# Shaping a minibinder against elongation factor P

The target was elongation factor P from Erythrobacteraceae, and the sequence used may represent just one domain of it.

Target sequence: MTRSLSFAALLGAISSTAFAQGPIDTVLRGPYVCELPGDAAGRAGIPQPDRSFTIESSSRYTAPQGAGTYLRRGVRLDMTSGPRKGEAYLVVRPGFLRERQADGTPGRLRCVLQS

The site was a face of beta strands, carrying R60, A67, G68, T69, L71, R73 and T80, bordered by loops that included I24, S57 to S59 and P64. A helical minibinder of 94 residues lay against it with its second and third helices.

Starting binder: SIADKLIKARVKKHVDKIDKLIKDHPKRKFLKDQLNDFANNLVDADIENVKAGYKAAAAKGLGEKARAAILKAALKDIDSAMKPLRKQLIEEMQ

A model of the two together, with the target as the first chain:
């Protein structure tokens, strides 16, 4: 009768312990220039200045549209407030971001820290 | 300003609720540092956005209704920003 309890509880516990988020972390400070991939000619990407932003501190960003907060959890970066709220990225490596799609996979947009 | 005080008060309300949740946790100091750091950045971001919004509204000749709407949106933005932070801090307590 309650055998479904053990399976459901076990699956639920596995899901709740599965890595969905990582620890809170920061993103390297500075301006990130975003672009879409170039064409088959292999040249530089197609600039997306309206998508650019600057990481100002441990959880603050500024952008042409205004300021807000971000929350990095492991490799996931989310804009949590302000005009870019809802934008999602993957931290591929320090200073290199890719748009994160709703299914968690990388999108076409990449954003690179400029020194 | 009055807007600055209201923004700070709204963030503090969330901080105090979360602080109660973490007060007895072995990692309390670490979790509280993350909480305060995020909260301070959220205050700064919303103060900046409201100031810019008031300036833009004034340039368009808009008055107190526009200012009230701008502040209300910032307070709502605070509520929505603190939710994922709270969830993540709870997960880190495990």
């Amino acid at each position: 009768m309650t055998r479904s309890l053990s399976f459901a509880a076990l699956l639920g516990a596995i899901s709740s312990t599965a890595f969905a988020q990582g620890p809170i972390d920061t993103v390297l400070r500075g301006p990130y220039v975003c672009e879409l991939p170039g064409d088959a000619a292999g040249r530089a990407g197609i600039p997306q200045p309206d998508r650019s932003f600057t990481i100002e501190s441990s959880s603050r960003y500024t952008a042409p549209q205004g300021a807000g907060t971000y929350l990095r959890r492991g490799v996931r970066l989310d804009m949590t407030s302000g005009p870019r709220k809802g934008e999602a990225y993957l931290v591929v490596r320090p200073g290199f971001l890719r748009e994160r799609q709703a299914d968690g996979t990388p999108g076409r947009l990449r954003c690179v820290l400029q020194s | 300003s009055i807007a600055d005080k209201l923004i700070k008060a709204r963030v503090k309300k969330h901080v105090d609720k979360i602080d109660k949740l973490i007060k007895d946790h072995p990692k309390r100091k670490f979790l509280k540092d993350q909480l305060n750091d995020f909260a301070n950045n959220l205050v700064d971001a919303d103060i900046e956005n409201v100031k810019a919004g008031y300036k833009a509204a004034a340039a368009k000749g808009l008055g107190e209704k526009a200012r009230a709407a701008i502040l209300k949106a910032a307070l709502k933005d605070i509520d929505s920003a603190m939710k994922p932070l709270r969830k993540q801090l709870i997960e880190e307590m495990q």

Every structure and binding effect described here was computed, not measured. Each mutant was built on the current lead, meaning the best design up to that point, and compared with it. All replacements were in the binder.

## Helix 2 across the strands

The first mutant, L42F, replaced a leucine in helix 2 that rested against the target's T69. Predicted affinity fell sharply, and no reliable bound arrangement emerged. The phenylalanine ring may have been too bulky for a place where the helix lay close to the strands.

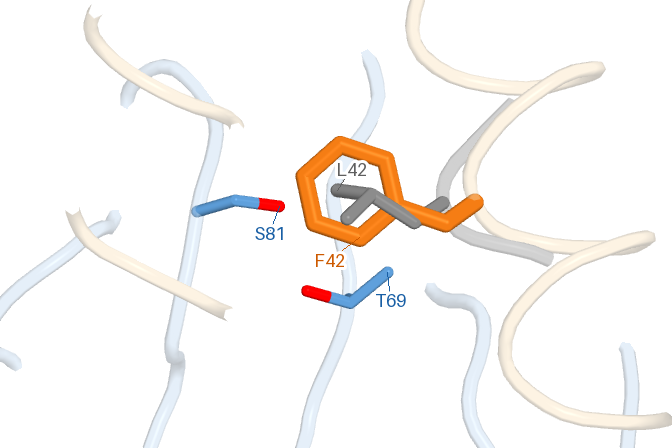
L42F overlaid on the earlier pose near the target's T69 and S81, with the old side chain gray, the new one orange and target residues blue. Throughout, dashed lines are the polar contacts of just the one model drawn; only those that persist from model to model count as bonds in the text.

The next mutant paired E48R with L89R. The binder's E48 formed a salt bridge with the target's R60 and touched A67, while L89, in helix 3, only grazed the target's I24. Together they severely compromised predicted affinity, again leaving the placement uncertain. An arginine facing R60 could have been repelled, but the two replacements were not separated.

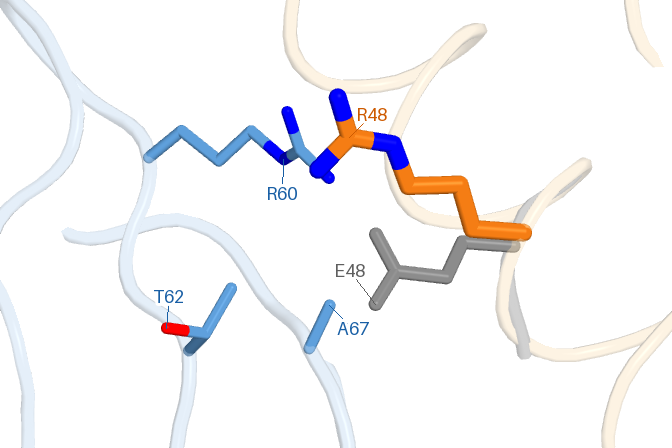
E48R overlaid on the earlier pose, beside the target's R60, T62 and A67.

L42T and A45L changed the leucine over the target's T69 and an alanine that sat against its A67 and G68. This mutant was predicted to finish far behind the current lead, and it had no convincing binding geometry. Threonine offers less hydrophobic surface and suits helices poorly, while leucine needs more room than alanine. Either could have been responsible.

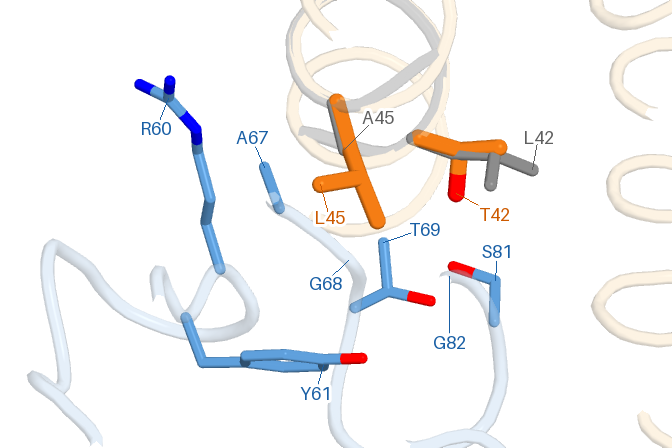
L42T and A45L overlaid on the earlier pose, near the target's A67, G68 and T69.

Q34F and N41D came next. The binder's Q34 touched the target's I24, and N41 hydrogen-bonded to S57 and S59 while lying against S59 and R60. With this pair, the binder was predicted to hold the target much more firmly, and both were carried forward.

F34 now reached the target's L71 as well as I24, and D41 kept the serine hydrogen bonds and the contact with R60. Nearby, the binder's F38 shifted from L71 toward S59, and D37 lost its bond to the target's S58. An aromatic ring plausibly suited the two hydrophobic side chains, and a negative charge the surroundings of R60, though neither could be credited alone.

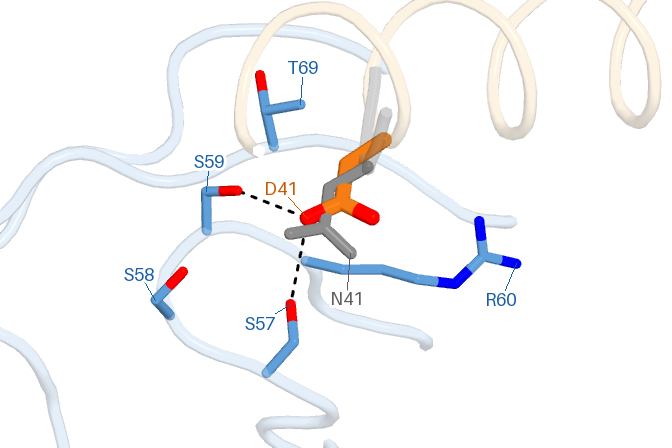
N41D beside the target's S57, S58, S59 and R60.

L42A shortened the leucine resting on the target's T69. Modelled affinity dropped steeply. The alanine hardly reached T69, which probably left a gap in the interface. With both larger and smaller side chains faring badly, leucine seemed to be a close fit.

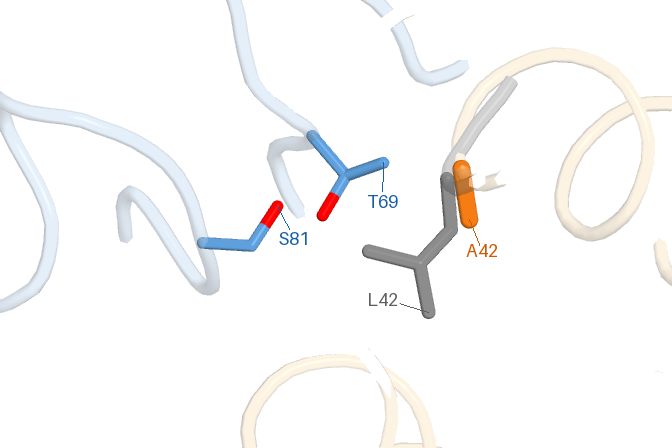
L42A near the target's T69 and S81.

## Helix 2 from the serines to the P64 loop

A52R lengthened an alanine farther along helix 2 that had no consistent contact with the target. It improved predicted affinity and joined the current lead. The arginine hydrogen-bonded to the backbone of the target's P64 and lay against G66. Its reach apparently extended the interface to a loop that alanine could not touch.

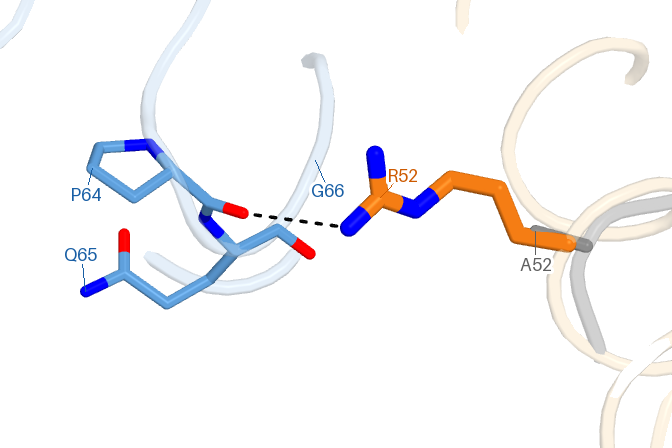
A52R beside the target's P64, Q65 and G66.

F38L and D41Y were tried together. The binder's F38 covered the target's S59 and T69, and D41 bonded to S57 and S59 next to R60. The prediction put this mutant far behind the current lead.

L38 kept similar neighbours, but Y41 reached across to the target's A67, G68 and T69, bonding to the backbone of A67 and G68. The binder shifted, A45 lost its contacts, and E48 lost its salt bridge. The tyrosine may have intruded where A45 had sat, although the smaller side chain at 38 could also have contributed.

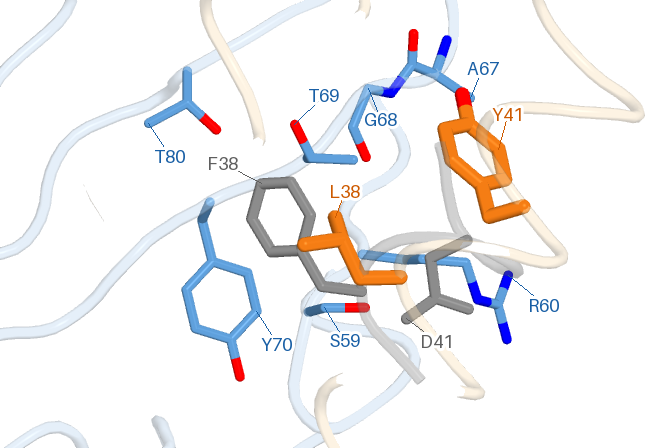
F38L and D41Y against the target's S59, R60, A67, G68 and T69.

R52K exchanged the arginine touching the target's P64 and G66 for another positive residue. The binder was predicted to hold the target far less firmly. Lysine lost the backbone hydrogen bond and only brushed G66. Charge alone evidently did not reproduce arginine's contacts, though so small a change did not readily explain the size of the drop.

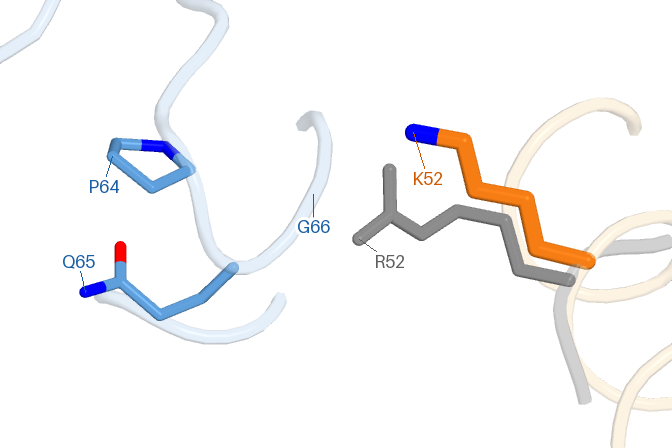
R52K near the target's P64, Q65 and G66.

## Around the rim and the A67 strand

E91Y and E92I replaced neighbouring glutamates at the end of helix 3. E91 scarcely met the target's Q21, while E92 touched I24 and hydrogen-bonded to its backbone. Predicted affinity was reduced. Y91 settled against Q21 and I92 stayed on I24, but the hydrogen bond was gone. Extra hydrophobic surface at this edge may not have repaid the loss of the polar groups.

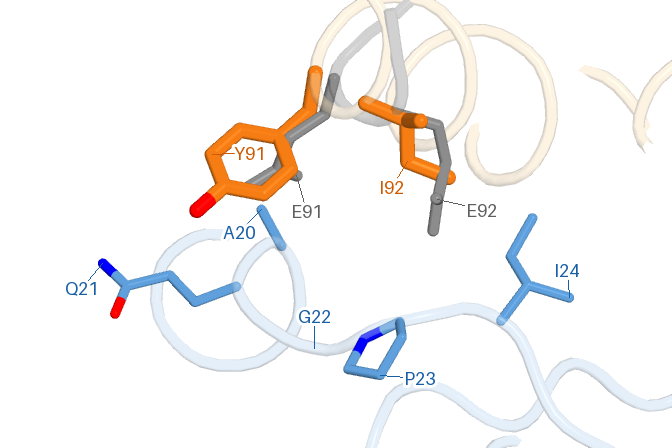
E91Y and E92I beside the target's Q21, G22, P23 and I24.

E48Y removed the glutamate paired with the target's R60. Predicted affinity was roughly conserved, so the current lead stayed. The tyrosine lay against the target's G66 and A67, and the binder's R52 moved from G66 to Q65. Either the new contacts compensated, or the salt bridge had been worth little.

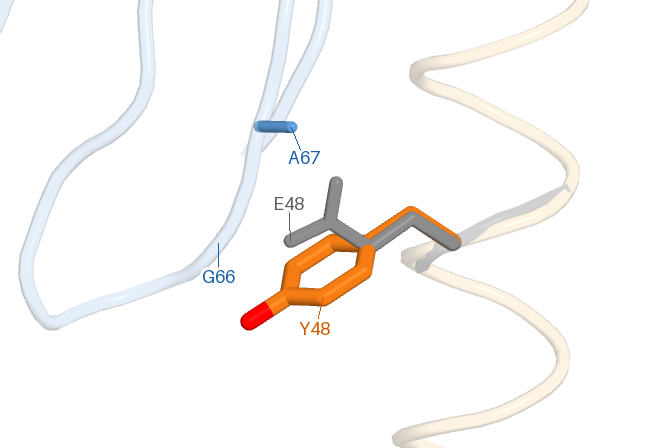
E48Y near the target's G66 and A67, with the earlier binder overlaid on the new pose.

A45N changed the alanine sitting against the target's A67 and G68. It was expected to come out far behind the current lead. The asparagine made only glancing contact with the target's A67, S81 and G82. The binder's N49 and R52 lost their bonds to the target backbone, and D41 took over from E48 as the partner of R60. As may have happened with leucine here, a larger side chain probably pushed the helix off the strand.

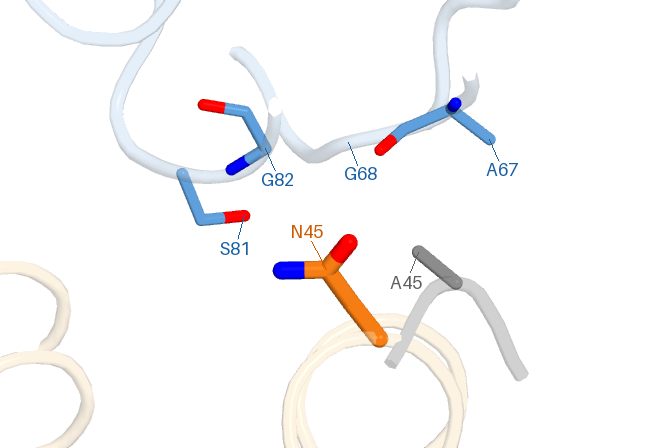
A45N among the target's A67, G68, S81 and G82.

## The face around I24 and L71

Q88L replaced a helix 3 glutamine that touched the target's I24 and R73 and hydrogen-bonded to the backbone of G22. The binder was predicted to grip more firmly, and the replacement was kept.

L88 lay against the target's I24 and L71, and the binder's F38 regained contact with L71. Elsewhere, D41 displaced E48 as the salt bridge partner of the target's R60, and E92 lost its backbone bond to I24. A fuller hydrophobic cluster apparently outweighed the lost hydrogen bonds.

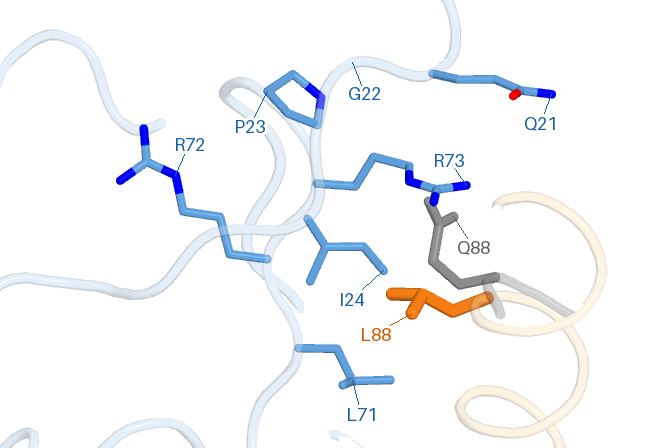
Q88L near the target's G22, I24, L71 and R73.

L88I swapped that leucine, nestled against the target's I24 and L71, for its isomer. Computed affinity declined. Isoleucine kept both contacts and also touched the target's R73, while the binder's E92 lost a salt bridge to that arginine. Branching nearer the backbone may have disturbed the local fit.

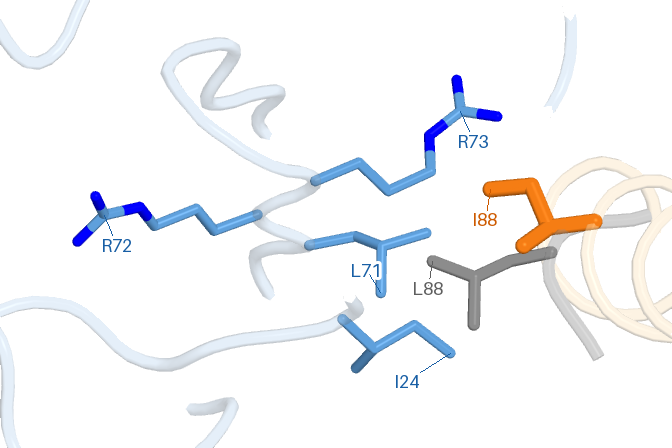
L88I beside the target's I24, L71 and R73.

F38Y was combined with N49F. The binder's F38 spanned the target's S59, T69 and L71, and N49 touched A67 and bonded to its backbone. The pair badly compromised predicted affinity.

Y38 kept its neighbours and added hydrogen bonds to the target's T69 and T80, but F49 made no lasting contact, and D41 lost its salt bridge. The cost could have come from burying a hydroxyl, from giving up the bond to A67, or from both.

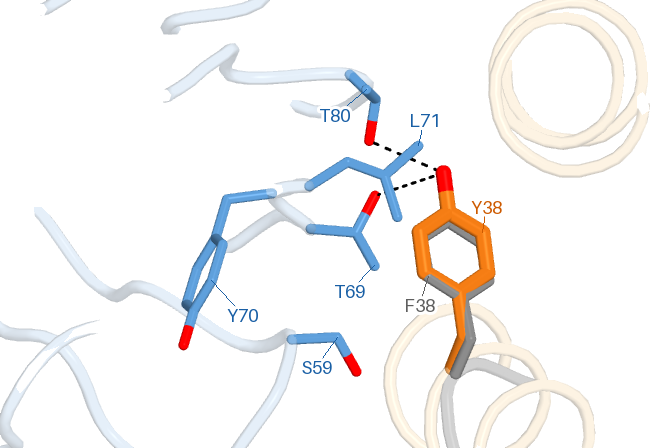
F38Y among the target's S59, T69, L71 and T80.

L85Q altered a helix 3 leucine that leaned on the target's L71. Prediction placed it far behind the current lead. The glutamine hardly met L71, the binder's F38 lost contact with S59 and L71, and its P84 came away from the target's T80. A polar amide seemed to loosen the surrounding hydrophobic cluster.

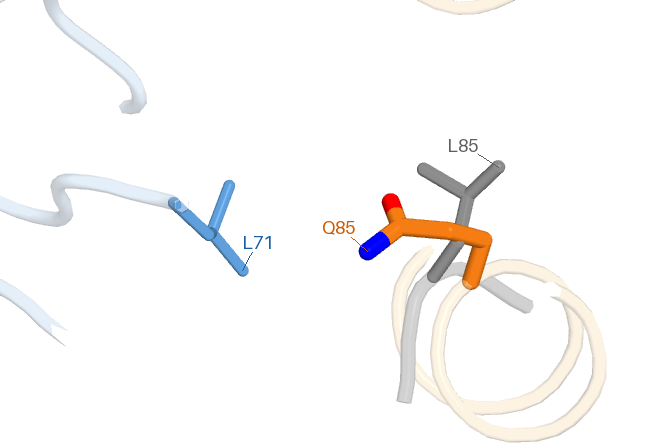
L85Q near the target's L71, with the earlier binder overlaid on the new pose.

## Back along helix 2

R52K was tried again, now in the lead carrying L88, where the arginine still bonded to the target's P64 backbone and touched G66. This time the binder was predicted to hold about as firmly, and the current lead was retained. Lysine had no persistent target contact. Perhaps L88 made the binder less dependent on this loop, but the contacts did not explain why the two results differed.

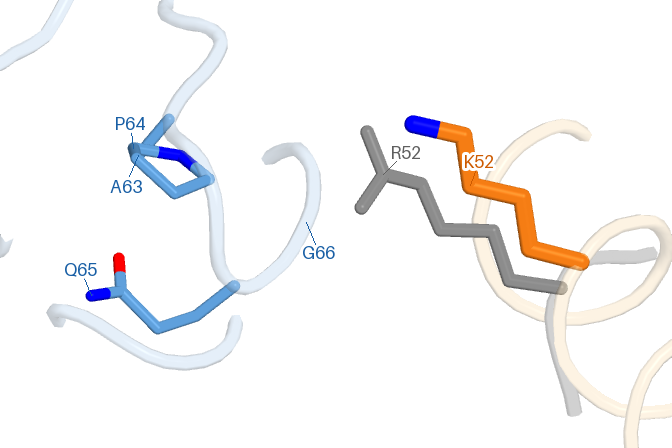
R52K near the target's A63, P64, Q65 and G66.

F38M and E48K replaced the ring spanning the target's S59, T69 and L71 and a glutamate that now touched only A67. Predicted affinity was greatly reduced, with no dependable bound structure. Flexible methionine may have filled the ring's space poorly, or lysine may have been unwelcome near the target's R60.

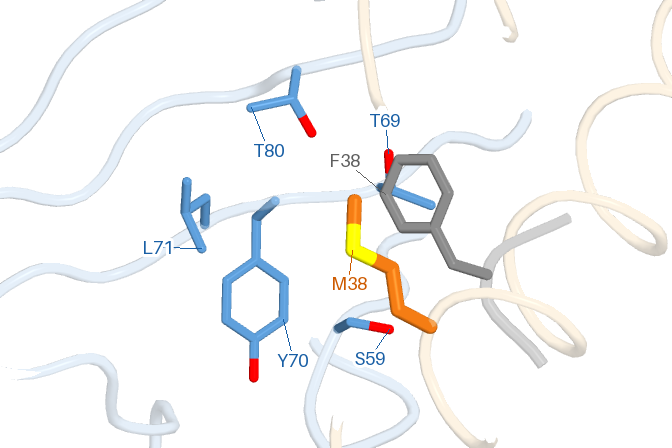
F38M near the target's S59, T69, L71 and T80.

## The assembled interface

The best design overall carried Q34F, N41D, A52R and Q88L. It was predicted to bind far better than the starting design, with a confidently modelled interface.

Final binder: SIADKLIKARVKKHVDKIDKLIKDHPKRKFLKDFLNDFANDLVDADIENVKRGYKAAAAKGLGEKARAAILKAALKDIDSAMKPLRKLLIEEMQ

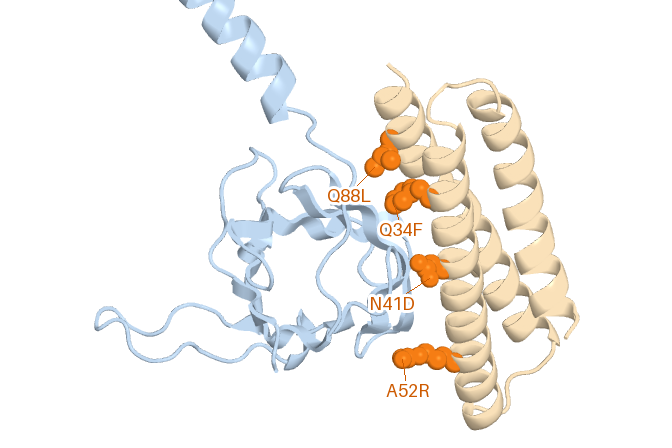
The final complex, with the target pale blue, the binder pale orange and side chains that differ from the start as orange spheres.

## What this target wants from a binder

The predictions favored hydrophobic cover over the target's I24, L71 and T69, supplied by the binder's F34, F38, L42, L85 and L88. Shape mattered too: leucine beat phenylalanine and alanine at 42, glutamine at 85, and both glutamine and isoleucine at 88. Every mutant lacking F38 fared much worse, though each carried a second replacement. Against the target's A67 and G68, binder position 45 did best as a small alanine.

Around this centre, the predictions favored polar side chains on the binder: D41 by the target's S57, S59 and R60, N49 at the backbone of A67, and E91 and E92 near R73. These preferences, like that for F34, rested on paired replacements. The binder's R52 helped, probably by reaching the P64 loop, but its advantage over lysine depended on the background. Position 48 tolerated tyrosine, whereas both mutants with a positive charge there, each with another change, did poorly.

The predictions argued against crowding helix 2 where it crossed the strands, opening a gap over the target's T69, or placing polar amides in the hydrophobic cluster. New hydrogen bonds alone were no guarantee of better predicted binding.